Researcher: How does a binder grip a site where greasy, sulfur-bearing side chains and exposed loop backbone lie among charged residues? That is the problem posed by this HMA domain-containing protein from Bacillota.

The target sequence is: MKDVFLKVDGIMCGKCVKKVTETLMGHQGIETVSISEDFKEVSVKIDENKIDVLQIGNIIEKIEDKSFKIIN

The starting minibinder, 85 residues long, is: SLMAIIVRTLRRFIRLIKRLIKKVSPRKARILRRIVRATRRLIRRGKATAYTVLAVRNVVTYGQRGKATESDLQDVLDELEEEDQ

Modeller: Structures and outcomes alike are computed here, with no assay behind them. The binder uses helices 3 and 4 and the loop between them. Its Asn58, Val59, Tyr62, Ala68, Asp72 and Val76 gather around target Met12, while acidic side chains on helix 4 meet target Lys15 and Lys66. Each variant is made from the best design so far, the template.

Researcher: Would I5R/K67E be preferred over the starting design for engaging the target?

Modeller: Yes, it is predicted to bind better, and it becomes the template. Binder position 5, in helix 1, has no lasting target contact before or after. Loop position 67 keeps its backbone hydrogen bond to target Ser67, but trades a salt bridge with target Asp9 for a like charge beside it. Binder Ser71 also loses its backbone hydrogen bond to target Lys66. These contacts do not explain the gain, and neither replacement can take the credit alone.

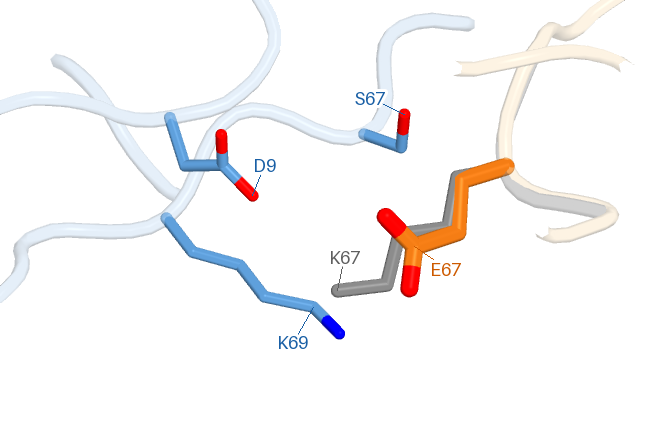
K67E near target Asp9, Ser67 and Lys69, with the old side chain gray, the new one orange and target residues blue. Each close-up shows one of several predicted models, with close polar atoms joined by dashes; the text goes by what most predictions agree on, which may be fewer bonds.

Researcher: Tell me whether D75W leaves binding better or worse than the template's.

Modeller: Far worse, by prediction. Binder Asp75, in helix 4, rests against target Lys15 and forms a salt bridge with target Lys66. Tryptophan spreads across target Lys15, Cys16, Lys19 and Lys66, but the broader contact apparently cannot make up for the lost charge pair.

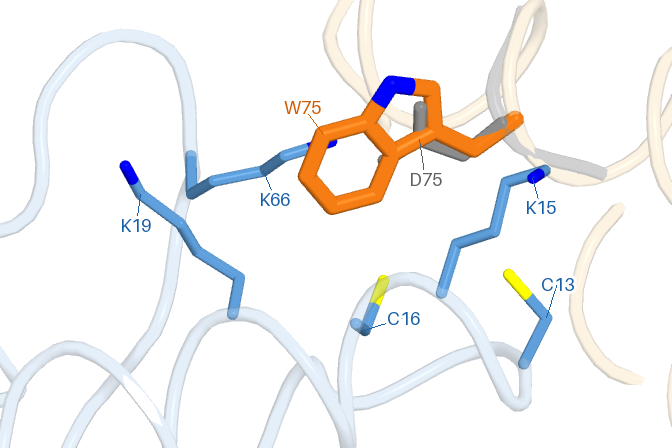
D75W beside target Cys13, Lys15, Cys16, Lys19 and Lys66.

Researcher: If the template acquires D72S, which direction would binding move?

Modeller: Upward, the predictions say, so Ser72 is carried forward. In binder helix 4, Asp72 lies against target Met12 and pairs with target Lys66, whereas serine only grazes those residues and target Cys16. Perhaps a carboxylate is costly to bury beside methionine, especially when binder Asp75 already pairs with that lysine.

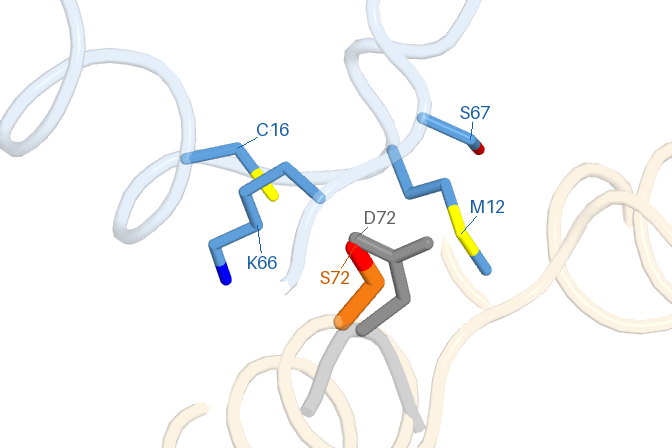
D72S among target Met12, Cys16, Lys66 and Ser67.

Researcher: Does N58M reduce how well the binder holds onto the target?

Modeller: Yes, the predicted hold is greatly reduced. Binder Asn58, in helix 3, touches target Met12 and hydrogen bonds to its backbone. Methionine touches target Met12 and Phe39 but cannot supply that bond, which probably leaves a backbone group without a partner.

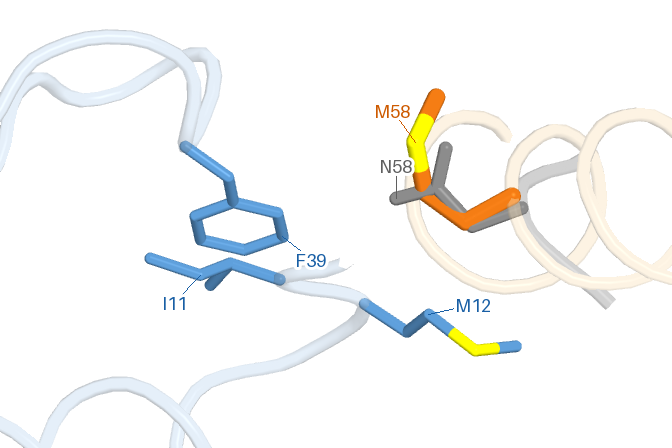
N58M next to target Ile11, Met12 and Phe39.

Researcher: Would you expect D75N to destabilise the complex?

Modeller: Yes, severe destabilisation is predicted. The variant has no reliable placement on the target, so its contacts cannot be read. Asparagine is nearly the shape of aspartate but neutral. Together with the tryptophan result, this suggests that binder position 75 needs its negative charge facing target Lys66.

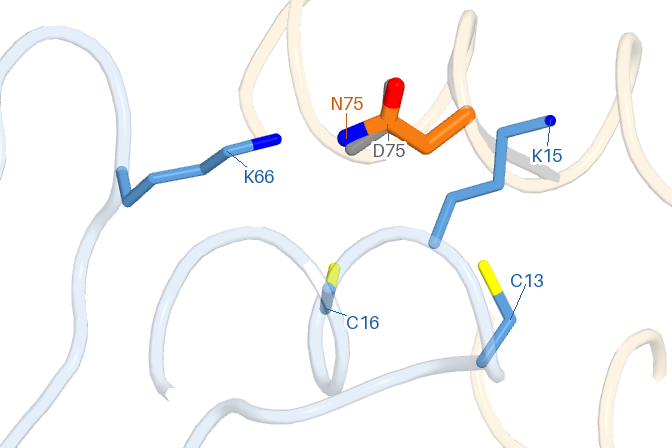
D75N laid onto the template's pose, with target Cys13, Lys15, Cys16 and Lys66.

Researcher: Would E67K/S72D be preferred over the template?

Modeller: No, the template is predicted to bind better. These reversions restore the salt bridges from binder Lys67 to target Asp9 and from binder Asp72 to target Lys66, along with binder Ser71's backbone hydrogen bond. The result agrees with the earlier gain from serine, though it does not separate out position 67. A visible salt bridge need not be a net benefit.

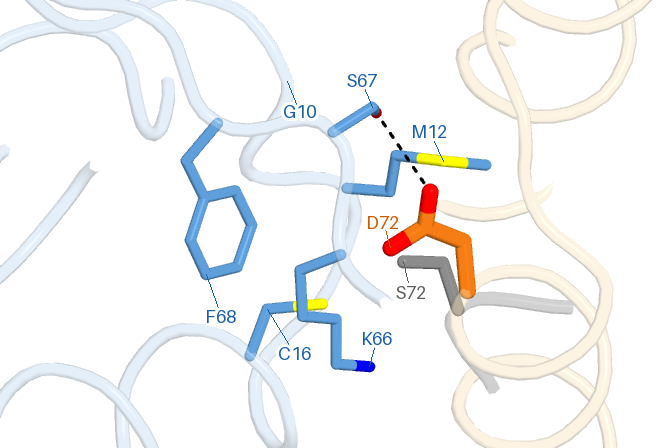
S72D with target Gly10, Met12, Cys16, Lys66, Ser67 and Phe68.

Researcher: Does Y51N/Y62R leave binding better or worse?

Modeller: Much worse in the predictions, with no trustworthy bound arrangement. Both positions are in binder helix 3. Tyr51 has no consistent contact in this template, while Tyr62 covers target Asp9, Gly10 and Met12, hydrogen bonding to the aspartate and the glycine backbone. Losing Tyr62 is the likelier cause, but the pair cannot establish that.

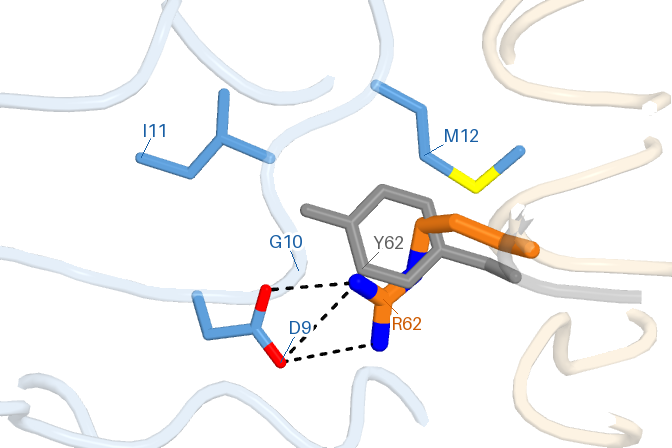
Y62R beside target Asp9, Gly10, Ile11 and Met12.

Researcher: Suppose the template acquires A55M. Which way would binding move?

Modeller: Upward, as modelled, and Met55 joins the template. In binder helix 3, Ala55 scarcely reaches target Met12 and Cys13. The longer, flexible methionine settles against that cysteine, plausibly filling space with nonpolar surface that suits a sulfur-bearing neighbour.

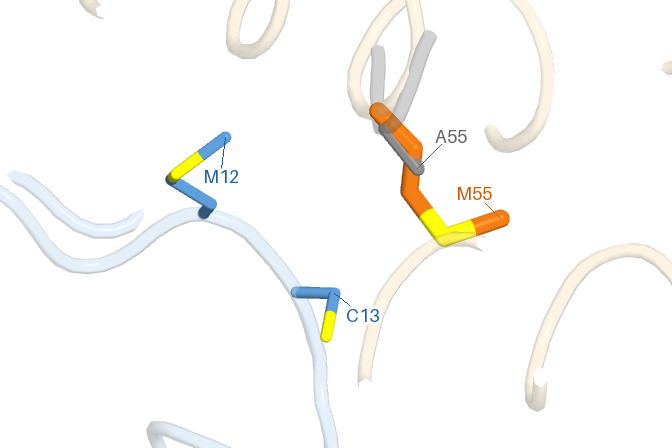
A55M next to target Met12 and Cys13.

Researcher: Does T49S weaken the binder's hold?

Modeller: No, the predicted hold is about the same, and the template keeps Thr49. Neither side chain at this binder loop position stays in contact with the target, so removing a methyl group presumably matters little.

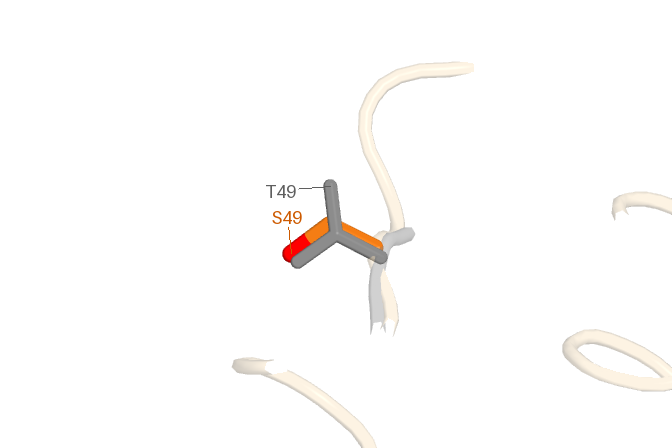
T49S, with no target residue near enough to be drawn.

Researcher: Would you expect Y62N/S72D to make the complex less stable?

Modeller: Yes, it is predicted to be far less stable. Binder Asn62 still touches target Met12, but loses the tyrosine's hydrogen bonds to target Asp9, Gly10 and, in this template, Lys40. Binder Asp72 regains its contacts with target Met12 and Lys66 and bonds to target Ser67. Farther away, binder Glu79 loses its packing against target Cys13 and Lys15 and its bond to the target Gly14 backbone. Both replacements may contribute.

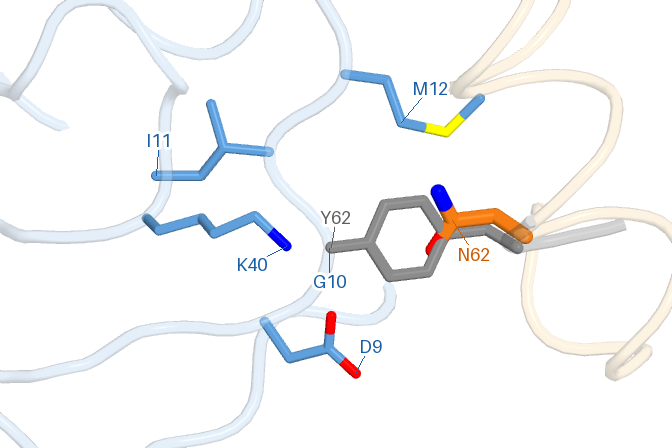
Y62N with target Asp9, Gly10, Ile11, Met12 and Lys40.

Researcher: Would Y62H alone be preferred for engaging the target?

Modeller: No, computed binding favors the template. Histidine keeps contact with target Met12 but loses the packing and hydrogen bonds around target Asp9, Gly10 and Lys40. This isolates binder position 62 and suggests that a smaller aromatic ring is not enough: tyrosine's reach and hydroxyl appear to matter.

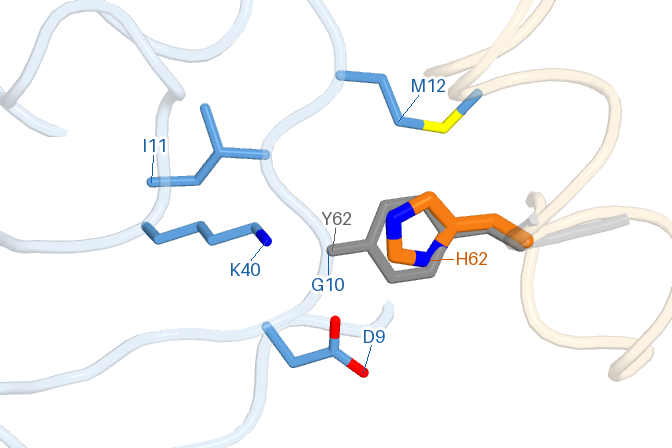
Y62H near target Asp9, Gly10, Ile11, Met12 and Lys40.

Researcher: Tell me whether V76M makes binding better or worse.

Modeller: Worse, by prediction. Both side chains, in binder helix 4, sit against target Met12 and Cys13, so the extra length brings no new partner. Binder Glu79 meanwhile stops packing against target Lys15. Methionine may crowd a spot that compact valine already fills.

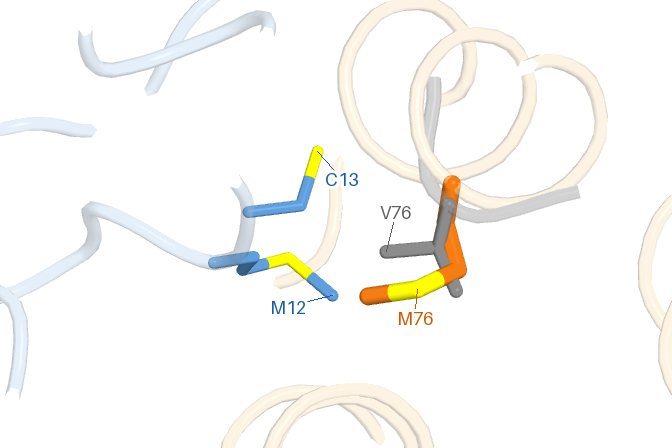
V76M beside target Met12 and Cys13.

Researcher: With L54P/M55G, which direction would binding take?

Modeller: Sharply downward in the predictions, which give no dependable docked position. In the template, binder Leu54 leans on target Phe39 and binder Met55 on target Cys13. Proline and glycine remove those side chains and both tend to disrupt helices, so lost packing, a disturbed helix 3 or both could be responsible.

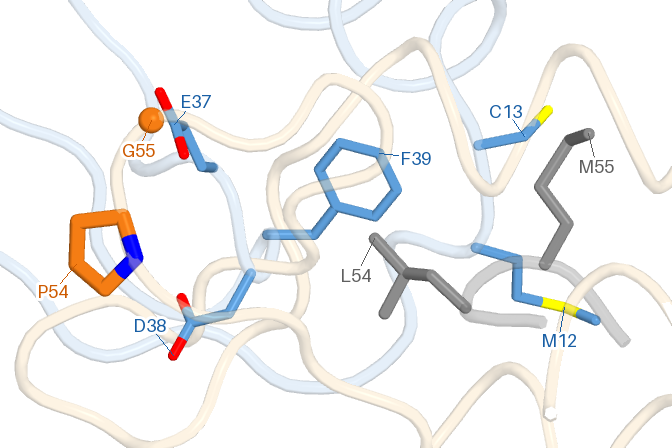
L54P/M55G laid onto the template's pose, with target Met12, Cys13, Glu37, Asp38 and Phe39.

Researcher: Does R65A/E79N loosen the hold on the target?

Modeller: Yes, the modelled hold is far weaker. Alanine removes the salt bridge between binder Arg65, in helix 3, and target Asp9. Binder Glu79, in helix 4, lies along target Cys13, Gly14 and Lys15 and hydrogen bonds to the backbone of the latter two, while the shorter asparagine only brushes them. Either loss could explain the drop.

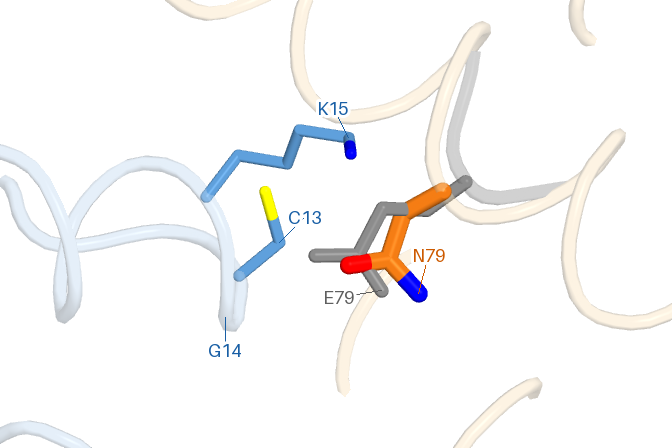
E79N next to target Cys13, Gly14 and Lys15.

Researcher: Would E79I/E82W destabilise the complex?

Modeller: Yes, a large loss of stability is expected. Binder Ile79 touches target Cys13 and Lys15, but its side chain cannot hydrogen bond to their stretch of backbone. Farther along helix 4, Trp82 gives up Glu82's salt bridge to target Lys15 and finds no regular partner. Binder Asp78 now pairs with that lysine, apparently without compensating for the combined losses.

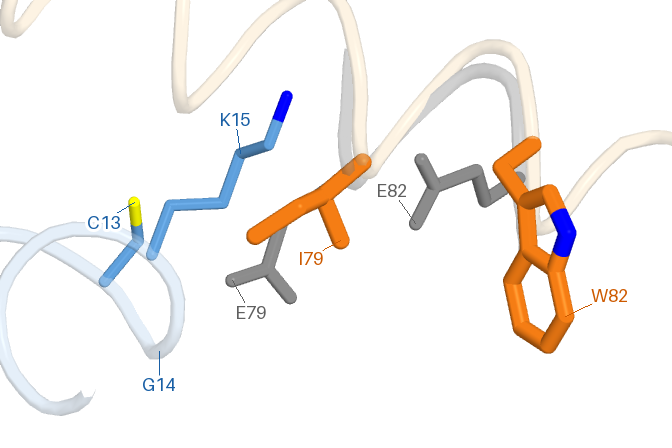
E79I/E82W with target Cys13, Gly14 and Lys15.

Researcher: Would Y62I/E79M be preferred over the template?

Modeller: No, the template is predicted to bind far better, and the variant cannot be placed with confidence. Binder Tyr62 and Glu79 both hydrogen bond to target backbone, on either side of target Met12. Nonpolar replacements presumably remove both attachments at once.

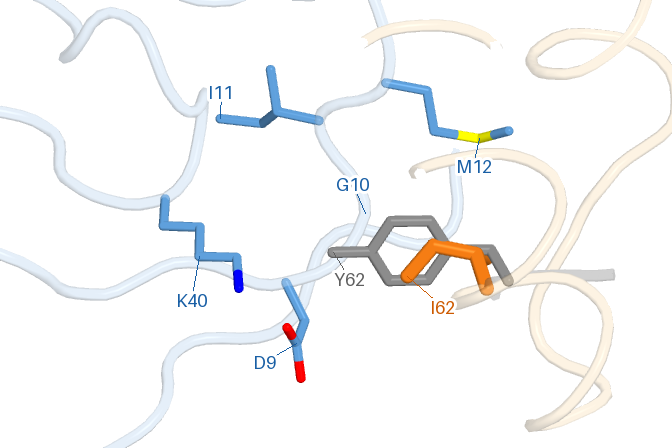
Y62I among target Asp9, Gly10, Ile11, Met12 and Lys40.

Researcher: Does N58Q leave binding better or worse?

Modeller: Neither; predicted binding looks about equal, so binder Asn58 stays. Glutamine bonds to the backbone of target Ile11 in place of Met12, and touches target Met12 and Phe39. Methionine touches the same pair yet fares far worse, which points to the amide's hydrogen bond as the useful feature.

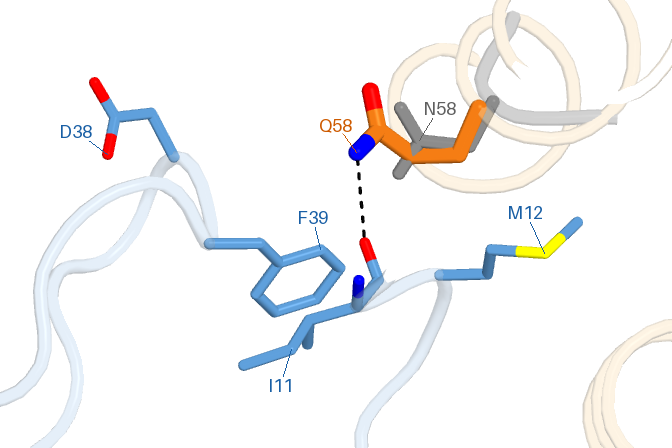
N58Q near target Ile11, Met12, Asp38 and Phe39.

Researcher: Which design is best overall?

Modeller: The one carrying I5R/A55M/K67E/D72S. It is predicted to bind far better than the start, and its interface is modelled with confidence.

Its sequence is: SLMARIVRTLRRFIRLIKRLIKKVSPRKARILRRIVRATRRLIRRGKATAYTVLMVRNVVTYGQRGEATESSLQDVLDELEEEDQ

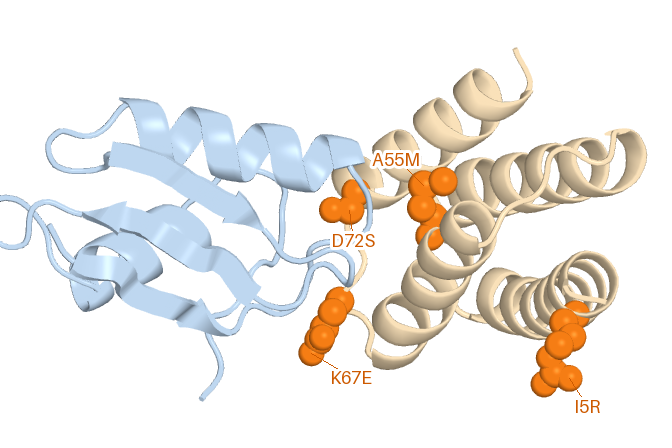
The whole final complex, with the target pale blue, the binder pale orange and the side chains of I5R/A55M/K67E/D72S as orange spheres.

Researcher: What does this target want from a binder?

Modeller: The predictions favor fitted nonpolar packing around target Met12 and Cys13, supplied by binder Met55, Val59, Ala68 and Val76, with binder Leu54 against target Phe39. Size depends on the spot: methionine is preferred to alanine at binder position 55, valine to methionine at 76, and small, neutral serine to aspartate at 72.

Around that patch, they favor hydrogen bonds to target backbone from binder Tyr62, an amide at 58 and probably Glu79, although that residue is only ever replaced alongside another. They also favor keeping binder Asp75 opposite target Lys66. Binder Arg65 and Glu82 pair with target Asp9 and Lys15, but their separate worth is unresolved, as is that of binder Arg5 and Glu67.

The predictions argue against neutralising binder position 75, exchanging backbone hydrogen bonds for greasy bulk, putting helix breakers at 54 and 55 together, and assuming that every added salt bridge helps.